Biochemist: A glutamate on one of the target's loops meets both a strand and a helix of the binder. What are the two proteins around it? I have these sequences.

Target: MLKSTDSIVEAIFDQDGSFRDFNLIAADIEQTMALVGWFEKHFSSVSCQSSLGPASNSSTQLASLTKLKPTDYAQIICEGTSFFISHIQLFLCVLDSGLVDIEISFCPQDVNQEKFELSAFFKLMKTWQSLARADVGYLRYEDGSWEYGDSHSIIYISKLV

Starting binder: MREYRAKALLVPDPQGKAAMVFFVLFDDGESLDFYFPPLPDRRFTKDDYKRLKAEVMREVERR

Predicted structure:
């Protein structure tokens, strides 16, 4: 990554009314569920809804996510105060290849500045990548998630190796 | 007014087009979804996102 650590921290705390997205591609739905398990462990409230069933809005419905097919999507809402980001949303979409497109999203306002350490955040992104078996992850402003060639929206590129 | 978070997502379809969906979550747990169907001949852009987000925010704040 070519941006300075100061510029990465500035982007994480830039309260522009949008989300910061960490985009990665998981190897399959089983690796996706391993990542979801990490969020269940670290957040006191985890709820889910998906295209499988509009009436299935319950955190106990997470196991049913293994039934997602291409063009299905799921939204997972994670809330809690023990982690330095108090609100995270996960968005899952199964691709035709069987890979899973994952977007881990948070707002700057939900990052606890007193607990935040950039080195811990770098380790966190690598932990998420390892669980999903995703070699590369892109931290971006929300509006950059749709235009991958727009380097101005990329905050940091996280590589496992 | 209640505080809220509005997150946009592109939801693809089998034809390779994508809808833009705004998921709005209020701090009391209520939620709203705003669905914008795929454009007939082009993809959504950053300018579309900015315009549609402003429309969503106005509607949310009206309620």
């Amino acid at each position: 990554m070519l941006k300075s650590t100061d510029s990465i921290v500035e982007a994480i705390f830039d309260q522009d009314g949008s989300f910061r997205d960490f985009n990665l591609i998981a190897a399959d739905i089983e690796q996706t569920m391993a990542l979801v398990g990490w969020f269940e462990k670290h957040f006191s409230s985890v709820s889910c809804q998906s295209s499988l069933g509009p009436a299935s809005n319950s955190s106990t419905q997470l196991a049913s996510l293994t039934k997602l097919k291409p063009t299905d999507y799921a939204q997972i809402i994670c809330e809690g105060t023990s982690f330095f980001i108090s609100h995270i949303q996960l968005f899952l979409c199964v691709l035709d290849s069987g890979l899973v497109d994952i977007e881990i999203s948070f707002c700057p306002q939900d990052v606890n500045q007193e607990k935040f350490e950039l080195s811990a955040f770098f380790k966190l992104m690598k932990t998420w990548q390892s669980l999903a078996r995703a070699d590369v992850g892109y931290l971006r402003y929300e509006d950059g998630s749709w235009e991958y060639g727009d380097s101005h929206s990329i905050i940091y590129i996280s590589k496992l190796v | 007014m209640r505080e809220y978070r509005a997150k946009a997502l592109l939801v693809p379809d089998p034809q390779g087009k994508a809808a833009m969906v705004f998921f709005v979550l209020f701090d009391d747990g209520e939620s709203l979804d705003f669905y914008f169907p795929p454009l007939p001949d082009r993809r959504f852009t950053k300018d579309d996102y900015k315009r549609l987000k402003a429309e969503v925010m106005r509607e949310v704040e009206r309620r």

Structural biologist: The target is a cellulose synthase operon C C-terminal domain-containing protein from Pseudoalteromonas, and that glutamate is its E142. Its partner is a 63-residue minibinder. Every structure and binding effect we discuss is computed rather than measured. Each design is made from, and compared with, the best so far, which we call the reference.

Biochemist: Binder A8, in the first strand, rests against target W146 and makes a backbone hydrogen bond to E142. Suppose someone swaps in A8→Y. Would that be an upgrade for binding?

Structural biologist: No, the prediction is more of a wash, so the reference stays. Tyrosine still meets W146, but the hydrogen bond goes, as do the salt bridges from binder K7 to target E142 and binder K46 to target D150. New packing by binder L9 and V11 may compensate.

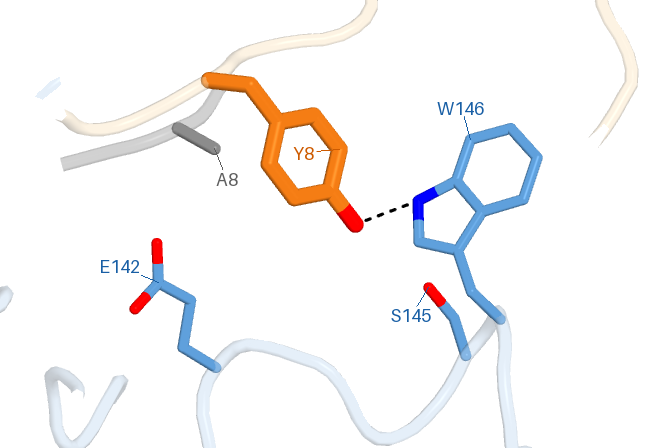
A8→Y beside target E142, S145 and W146, with the old side chain gray, the new one orange and target residues blue. Dashes in these pictures mark polar contacts in a single prediction; the text follows the consensus of the predictions, so the two can differ.

Biochemist: Binder K7 forms salt bridges with target D21, E103 and E142 and lies against F19, F91 and S105, while binder D13 grazes target T71. Is binding preserved with K7→Y plus D13→L?

Structural biologist: No, it's predicted to be greatly reduced, and no reliable bound arrangement emerges. Removing a positive charge from among those carboxylates is a likely cause, though this design cannot separate the substitutions.

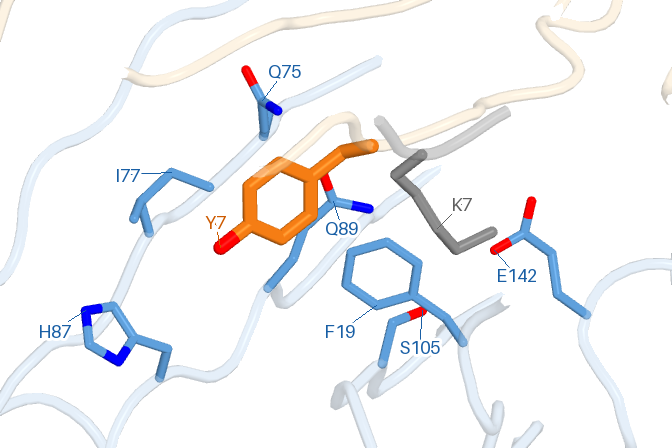
K7→Y among target residues including F19, Q89, S105 and E142.

Biochemist: Is K7→E alone, replacing that same salt-bridging lysine, an upgrade?

Structural biologist: No, a large predicted downgrade. The binder cannot be placed with confidence, plausibly because glutamate brings a negative charge to an already acidic patch.

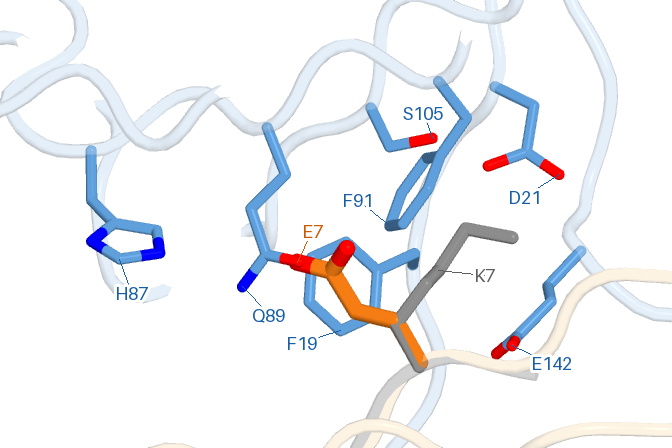
K7→E laid onto the reference's pose, near target F19, D21, F91 and E142.

Biochemist: Earlier in that strand, binder R5 lies against target F19, H87 and C107 and pairs with D110. Suppose we make R5→K. Would that help?

Structural biologist: Yes, it's a computed upgrade and becomes the reference. Lysine keeps the same packing partners and the salt bridge, so the contacts don't explain the gain. Its smaller charged tip may simply fit better.

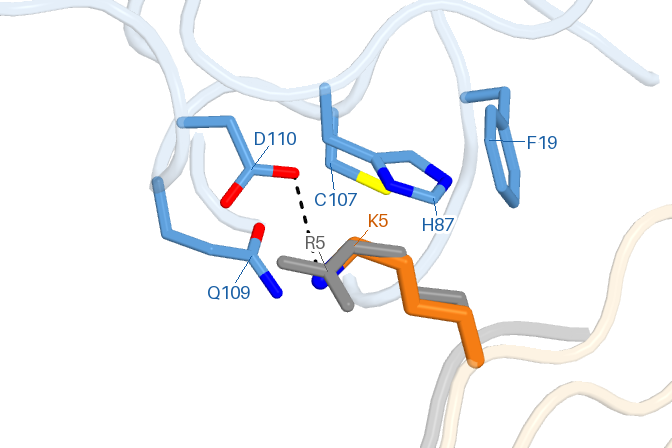
R5→K beside target F19, H87, C107 and D110.

Biochemist: Is binding preserved if K5→R restores arginine beside target D110, while K50→L replaces a helix lysine that only brushes target D143?

Structural biologist: No, predicted binding is reduced. Arginine makes its former contacts, L50 has no lasting partner, and binder K53 loses its salt bridge to target E142. The previous comparison suggests that arginine accounts for at least some of the drop; leucine's share is unclear.

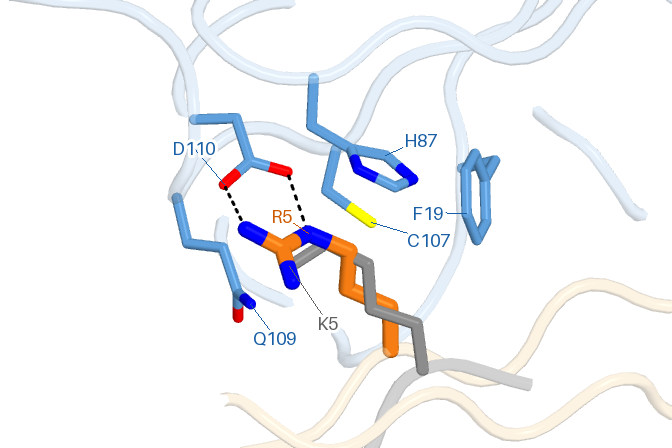
K5→R with target F19, H87, C107 and D110.

Biochemist: In this reference, binder K7 pairs with target D21 and E103 and still touches F19, F91, S105 and E142. Is K7→M an upgrade?

Structural biologist: No, a steep downgrade in the predictions, with no trustworthy pose. Methionine roughly matches lysine's length but has no charge, which suggests that packing alone cannot satisfy this site.

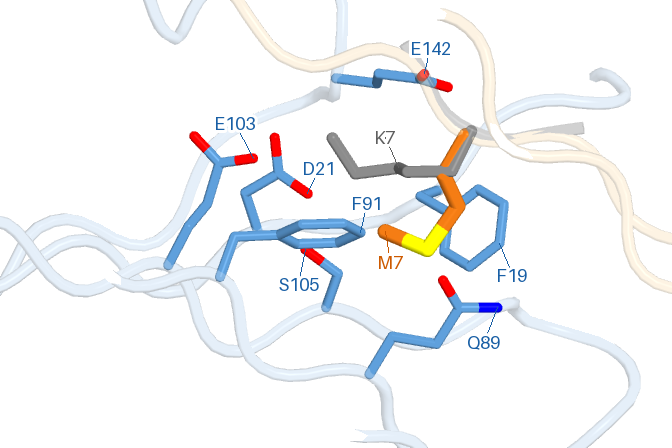
K7→M laid onto the reference's pose, near target D21, F91, E103 and E142.

Biochemist: Suppose K5→T replaces the binder lysine that reaches target F19, H87, C107 and D110. Would that improve binding?

Structural biologist: No, it's expected to weaken it. Threonine keeps only the F19 contact. It generally suits a strand, but it has no charge to offer D110 and seems too short for the other partners.

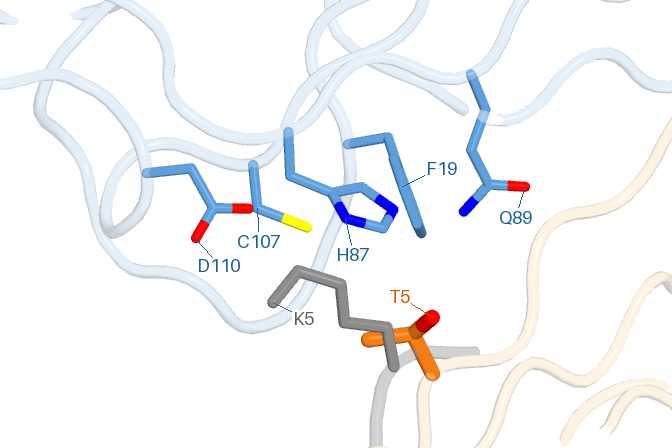
K5→T near target F19, H87, C107 and D110.

Biochemist: Is binding preserved with K5→I, which puts a hydrophobic side chain among those same partners?

Structural biologist: No, modelled binding is reduced. Isoleucine also touches only target F19. Binder V11 picks up target C93, but that apparently doesn't repay the lost packing and salt bridge.

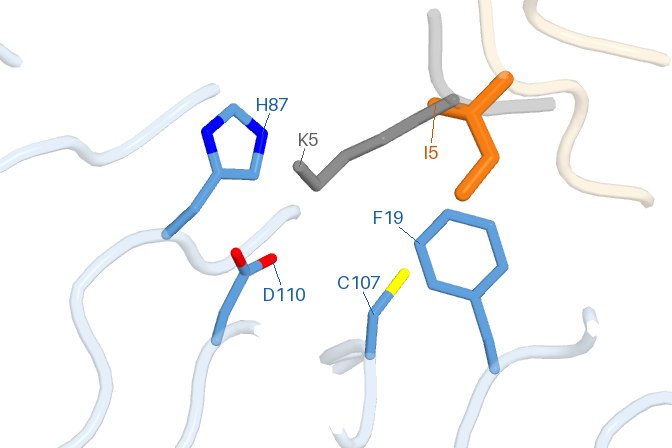
K5→I beside target F19, H87, C107 and D110.

Biochemist: Binder K5 lies against the rings of target F19 and H87. Is an aromatic substitution, K5→Y, an upgrade?

Structural biologist: No, a large computed downgrade. The complex is too uncertain to read contacts from. A rigid ring may fit poorly where a flexible chain lies, and it gives up the charge pairing with D110.

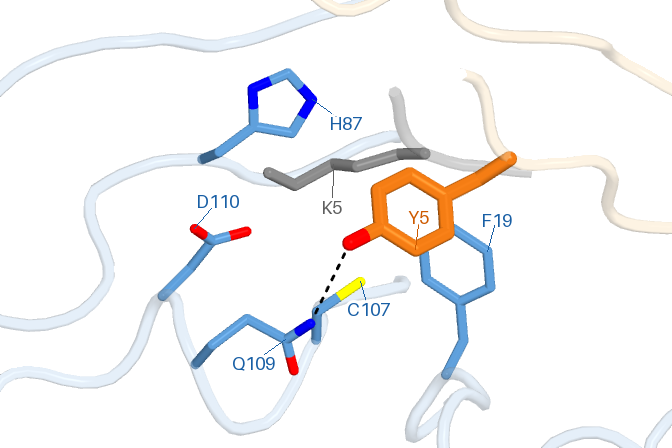
K5→Y with target F19, H87, C107 and D110.

Biochemist: On the helix, binder K53 hydrogen-bonds to the backbone of target G17 and pairs with E142. Suppose someone swaps in K53→S. Would that be an upgrade?

Structural biologist: No, a predicted downgrade. Serine makes no persistent contact, probably for lack of reach. Binder A8 also loses its hydrogen bond to target E142, and binder Y49 its packing against E142 and D143. New contacts from binder V21 and D33 to target Y73 don't appear to make up for that.

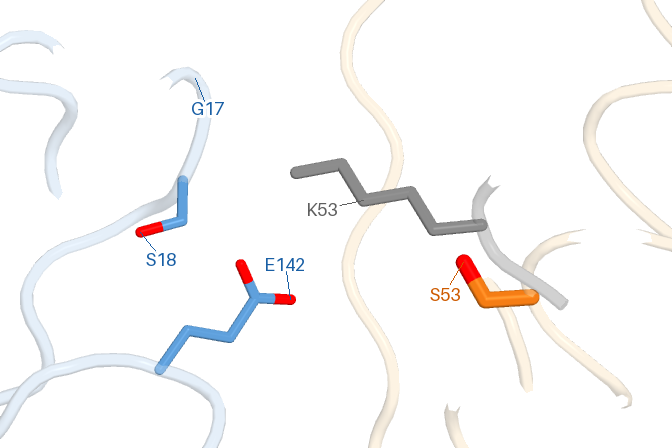
K53→S near target G17, S18 and E142.

Biochemist: Binder L25, in the second strand, touches target I77. Binder Y49 hydrogen-bonds to target E142 and nestles against it, D143 and W146. Is binding preserved with L25→K and Y49→N together?

Structural biologist: No, it's predicted to fall sharply, leaving no dependable pose. Lysine puts charge at a hydrophobic contact, and asparagine lacks tyrosine's reach and broad ring. Either or both could be responsible.

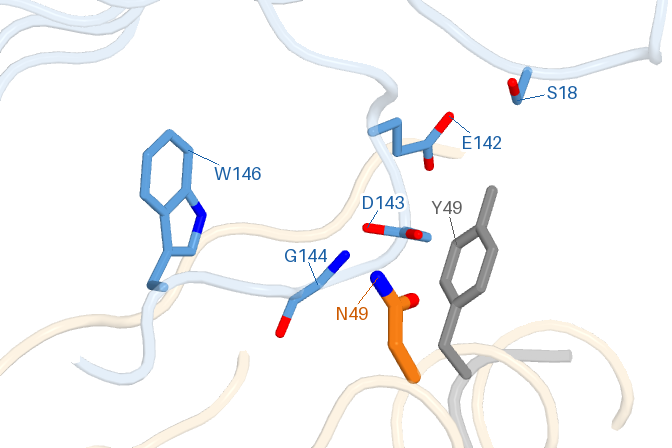
Y49→N beside target S18, E142, D143 and W146.

Biochemist: Back at binder K5, with its packing and its bridge to target D110, is the similarly shaped K5→M an upgrade?

Structural biologist: No, the modelled downgrade is large. Methionine keeps target F19 and C107 but loses H87 and D110. Binder K53 also loses its bridge to target E142, though binder V11 and S31 gain contacts. The missing charge probably matters, but the contacts don't clearly explain why methionine fares worse than threonine or isoleucine.

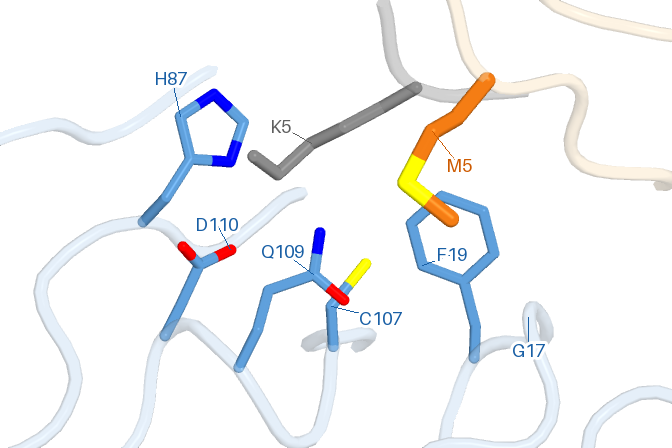
K5→M among target F19, H87, C107 and D110.

Biochemist: Binder A18 has no stable partner, while K53 holds target G17 and E142. Suppose we combine A18→R with K53→R. Would that help binding?

Structural biologist: Yes, it's a predicted upgrade, and both substitutions enter the reference. R18 just skims target L95, while R53 keeps the G17 hydrogen bond without the E142 salt bridge. Those contacts don't account for the gain. Extra positive charge near an acidic surface may help, but neither substitution can be credited alone.

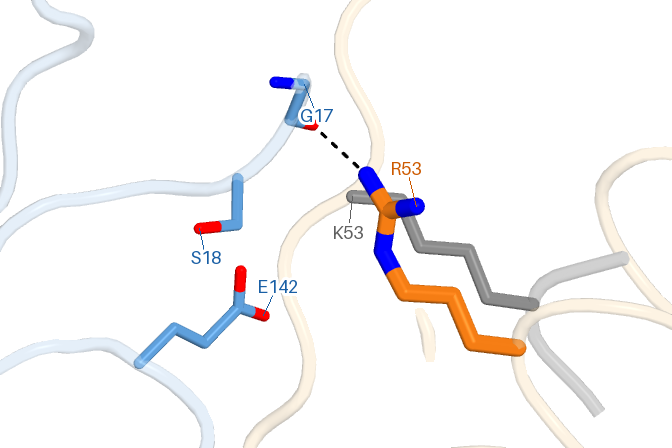
K53→R beside target G17, S18 and E142.

Biochemist: Is binding preserved when R53→A removes that arginine from beside the backbone of target G17?

Structural biologist: No, computed binding is much reduced. Alanine has no sustained contact, and binder K46 loses its hydrogen bond to target S153, although binder P14 now meets target T71. As with serine, the likely lesson is that this position needs a long hydrogen-bond donor.

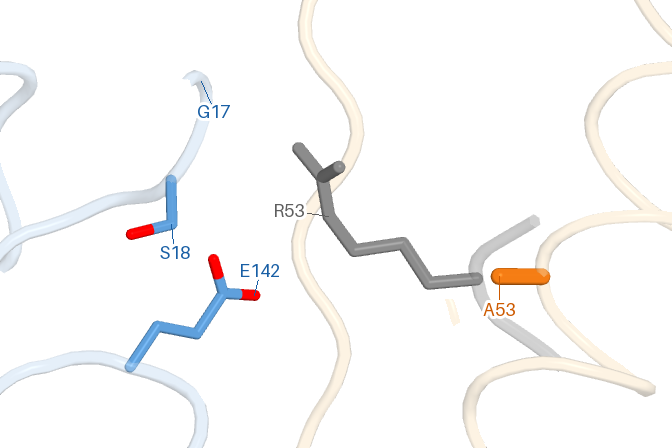
R53→A near target G17, S18 and E142.

Biochemist: Binder K50 still makes only glancing contact with target D143. Is K50→Y an upgrade?

Structural biologist: No, more of a sidegrade in the predictions, so the reference keeps lysine. Tyrosine both leans on D143 and hydrogen-bonds to it, but that may only offset the loss of a positive charge near an acidic loop.

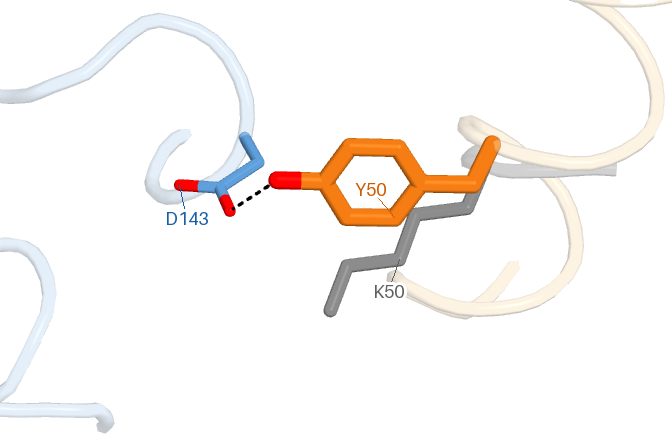
K50→Y beside target D143.

Biochemist: Binder F23, in the second strand, sits against target Y73, Q75 and F91. Suppose someone swaps in F23→R. Would that be an upgrade?

Structural biologist: Yes, a predicted upgrade, and it becomes the reference. Arginine hydrogen-bonds to target Q49 and Q75. Binder K7 regains its bridge to target E142 but leaves F91, binder P12 gains target Y73, and binder L25 loses target I77. The glutamines appear to reward a long polar partner enough to outweigh the lost hydrophobic packing.

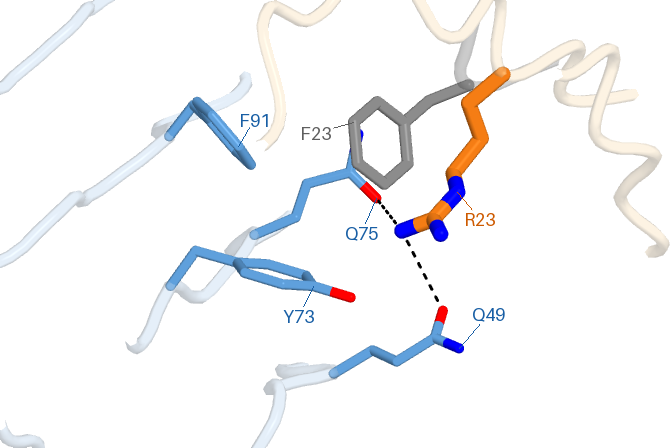
F23→R with target Q49, Y73, Q75 and F91.

Biochemist: Binder L9 rests on target F91, and binder R43, in a loop, hardly reaches target E147. Is binding preserved with L9→P plus R43→W?

Structural biologist: No, it's expected to drop greatly, and no convincing complex emerges. Proline lacks a backbone NH and could distort the strand carrying binder K5 and K7, though tryptophan may contribute too.

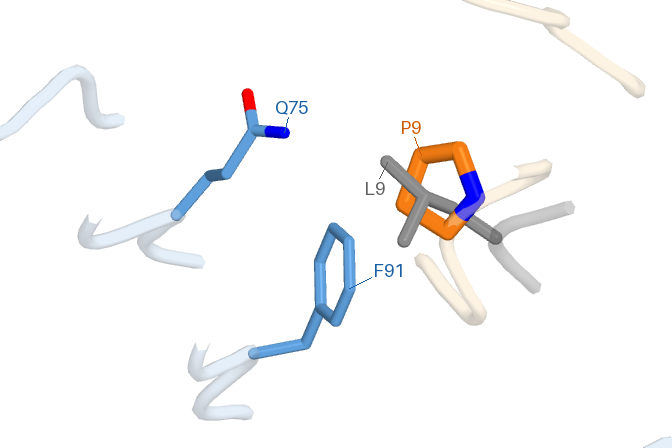
L9→P near target Q75 and F91.

Biochemist: Which design comes out best overall?

Structural biologist: The one carrying R5→K, A18→R, F23→R and K53→R. Its predicted binding is far better than the starting design's, and its interface is modelled with confidence.

Its sequence is: MREYKAKALLVPDPQGKRAMVFRVLFDDGESLDFYFPPLPDRRFTKDDYKRLRAEVMREVERR

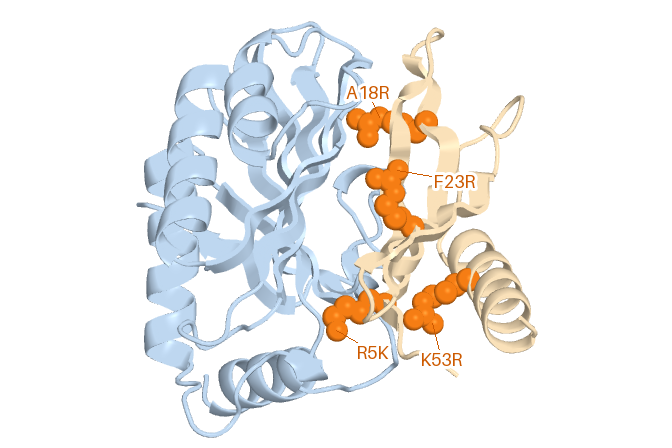
The whole final complex, with the target pale blue, the binder pale orange and side chains that differ from the start as orange spheres.

Biochemist: So what does this target want from a binder?

Structural biologist: The predictions favor long, positively charged side chains around a modest hydrophobic patch. On the binder's first strand, that means lysine at 5 for target D110 and lysine at 7 for target D21, E103 and E142, both lying against F19. Binder L9, V11 and P12 cover the patch around target Y73, F91 and C93, though none is varied alone.

On the second strand, arginine is favored at 23, facing target Q49 and Q75. Binder R18 pairs with target D101 in the final model, but its separate value is unknown. On the helix, the favored designs keep lysine or arginine at 53 to reach the backbone of target G17, with binder Y49 and K46 engaging the target's E142 and D143 loop.

The predictions argue against uncharged residues at 5, uncharged or acidic ones at 7, and short ones at 53. Less certainly, because the substitutions come in pairs, they discourage proline at 9, lysine at 25 and asparagine at 49. Tyrosine at 8 or 50 brings no predicted gain, so an added contact is worth weighing against what it replaces.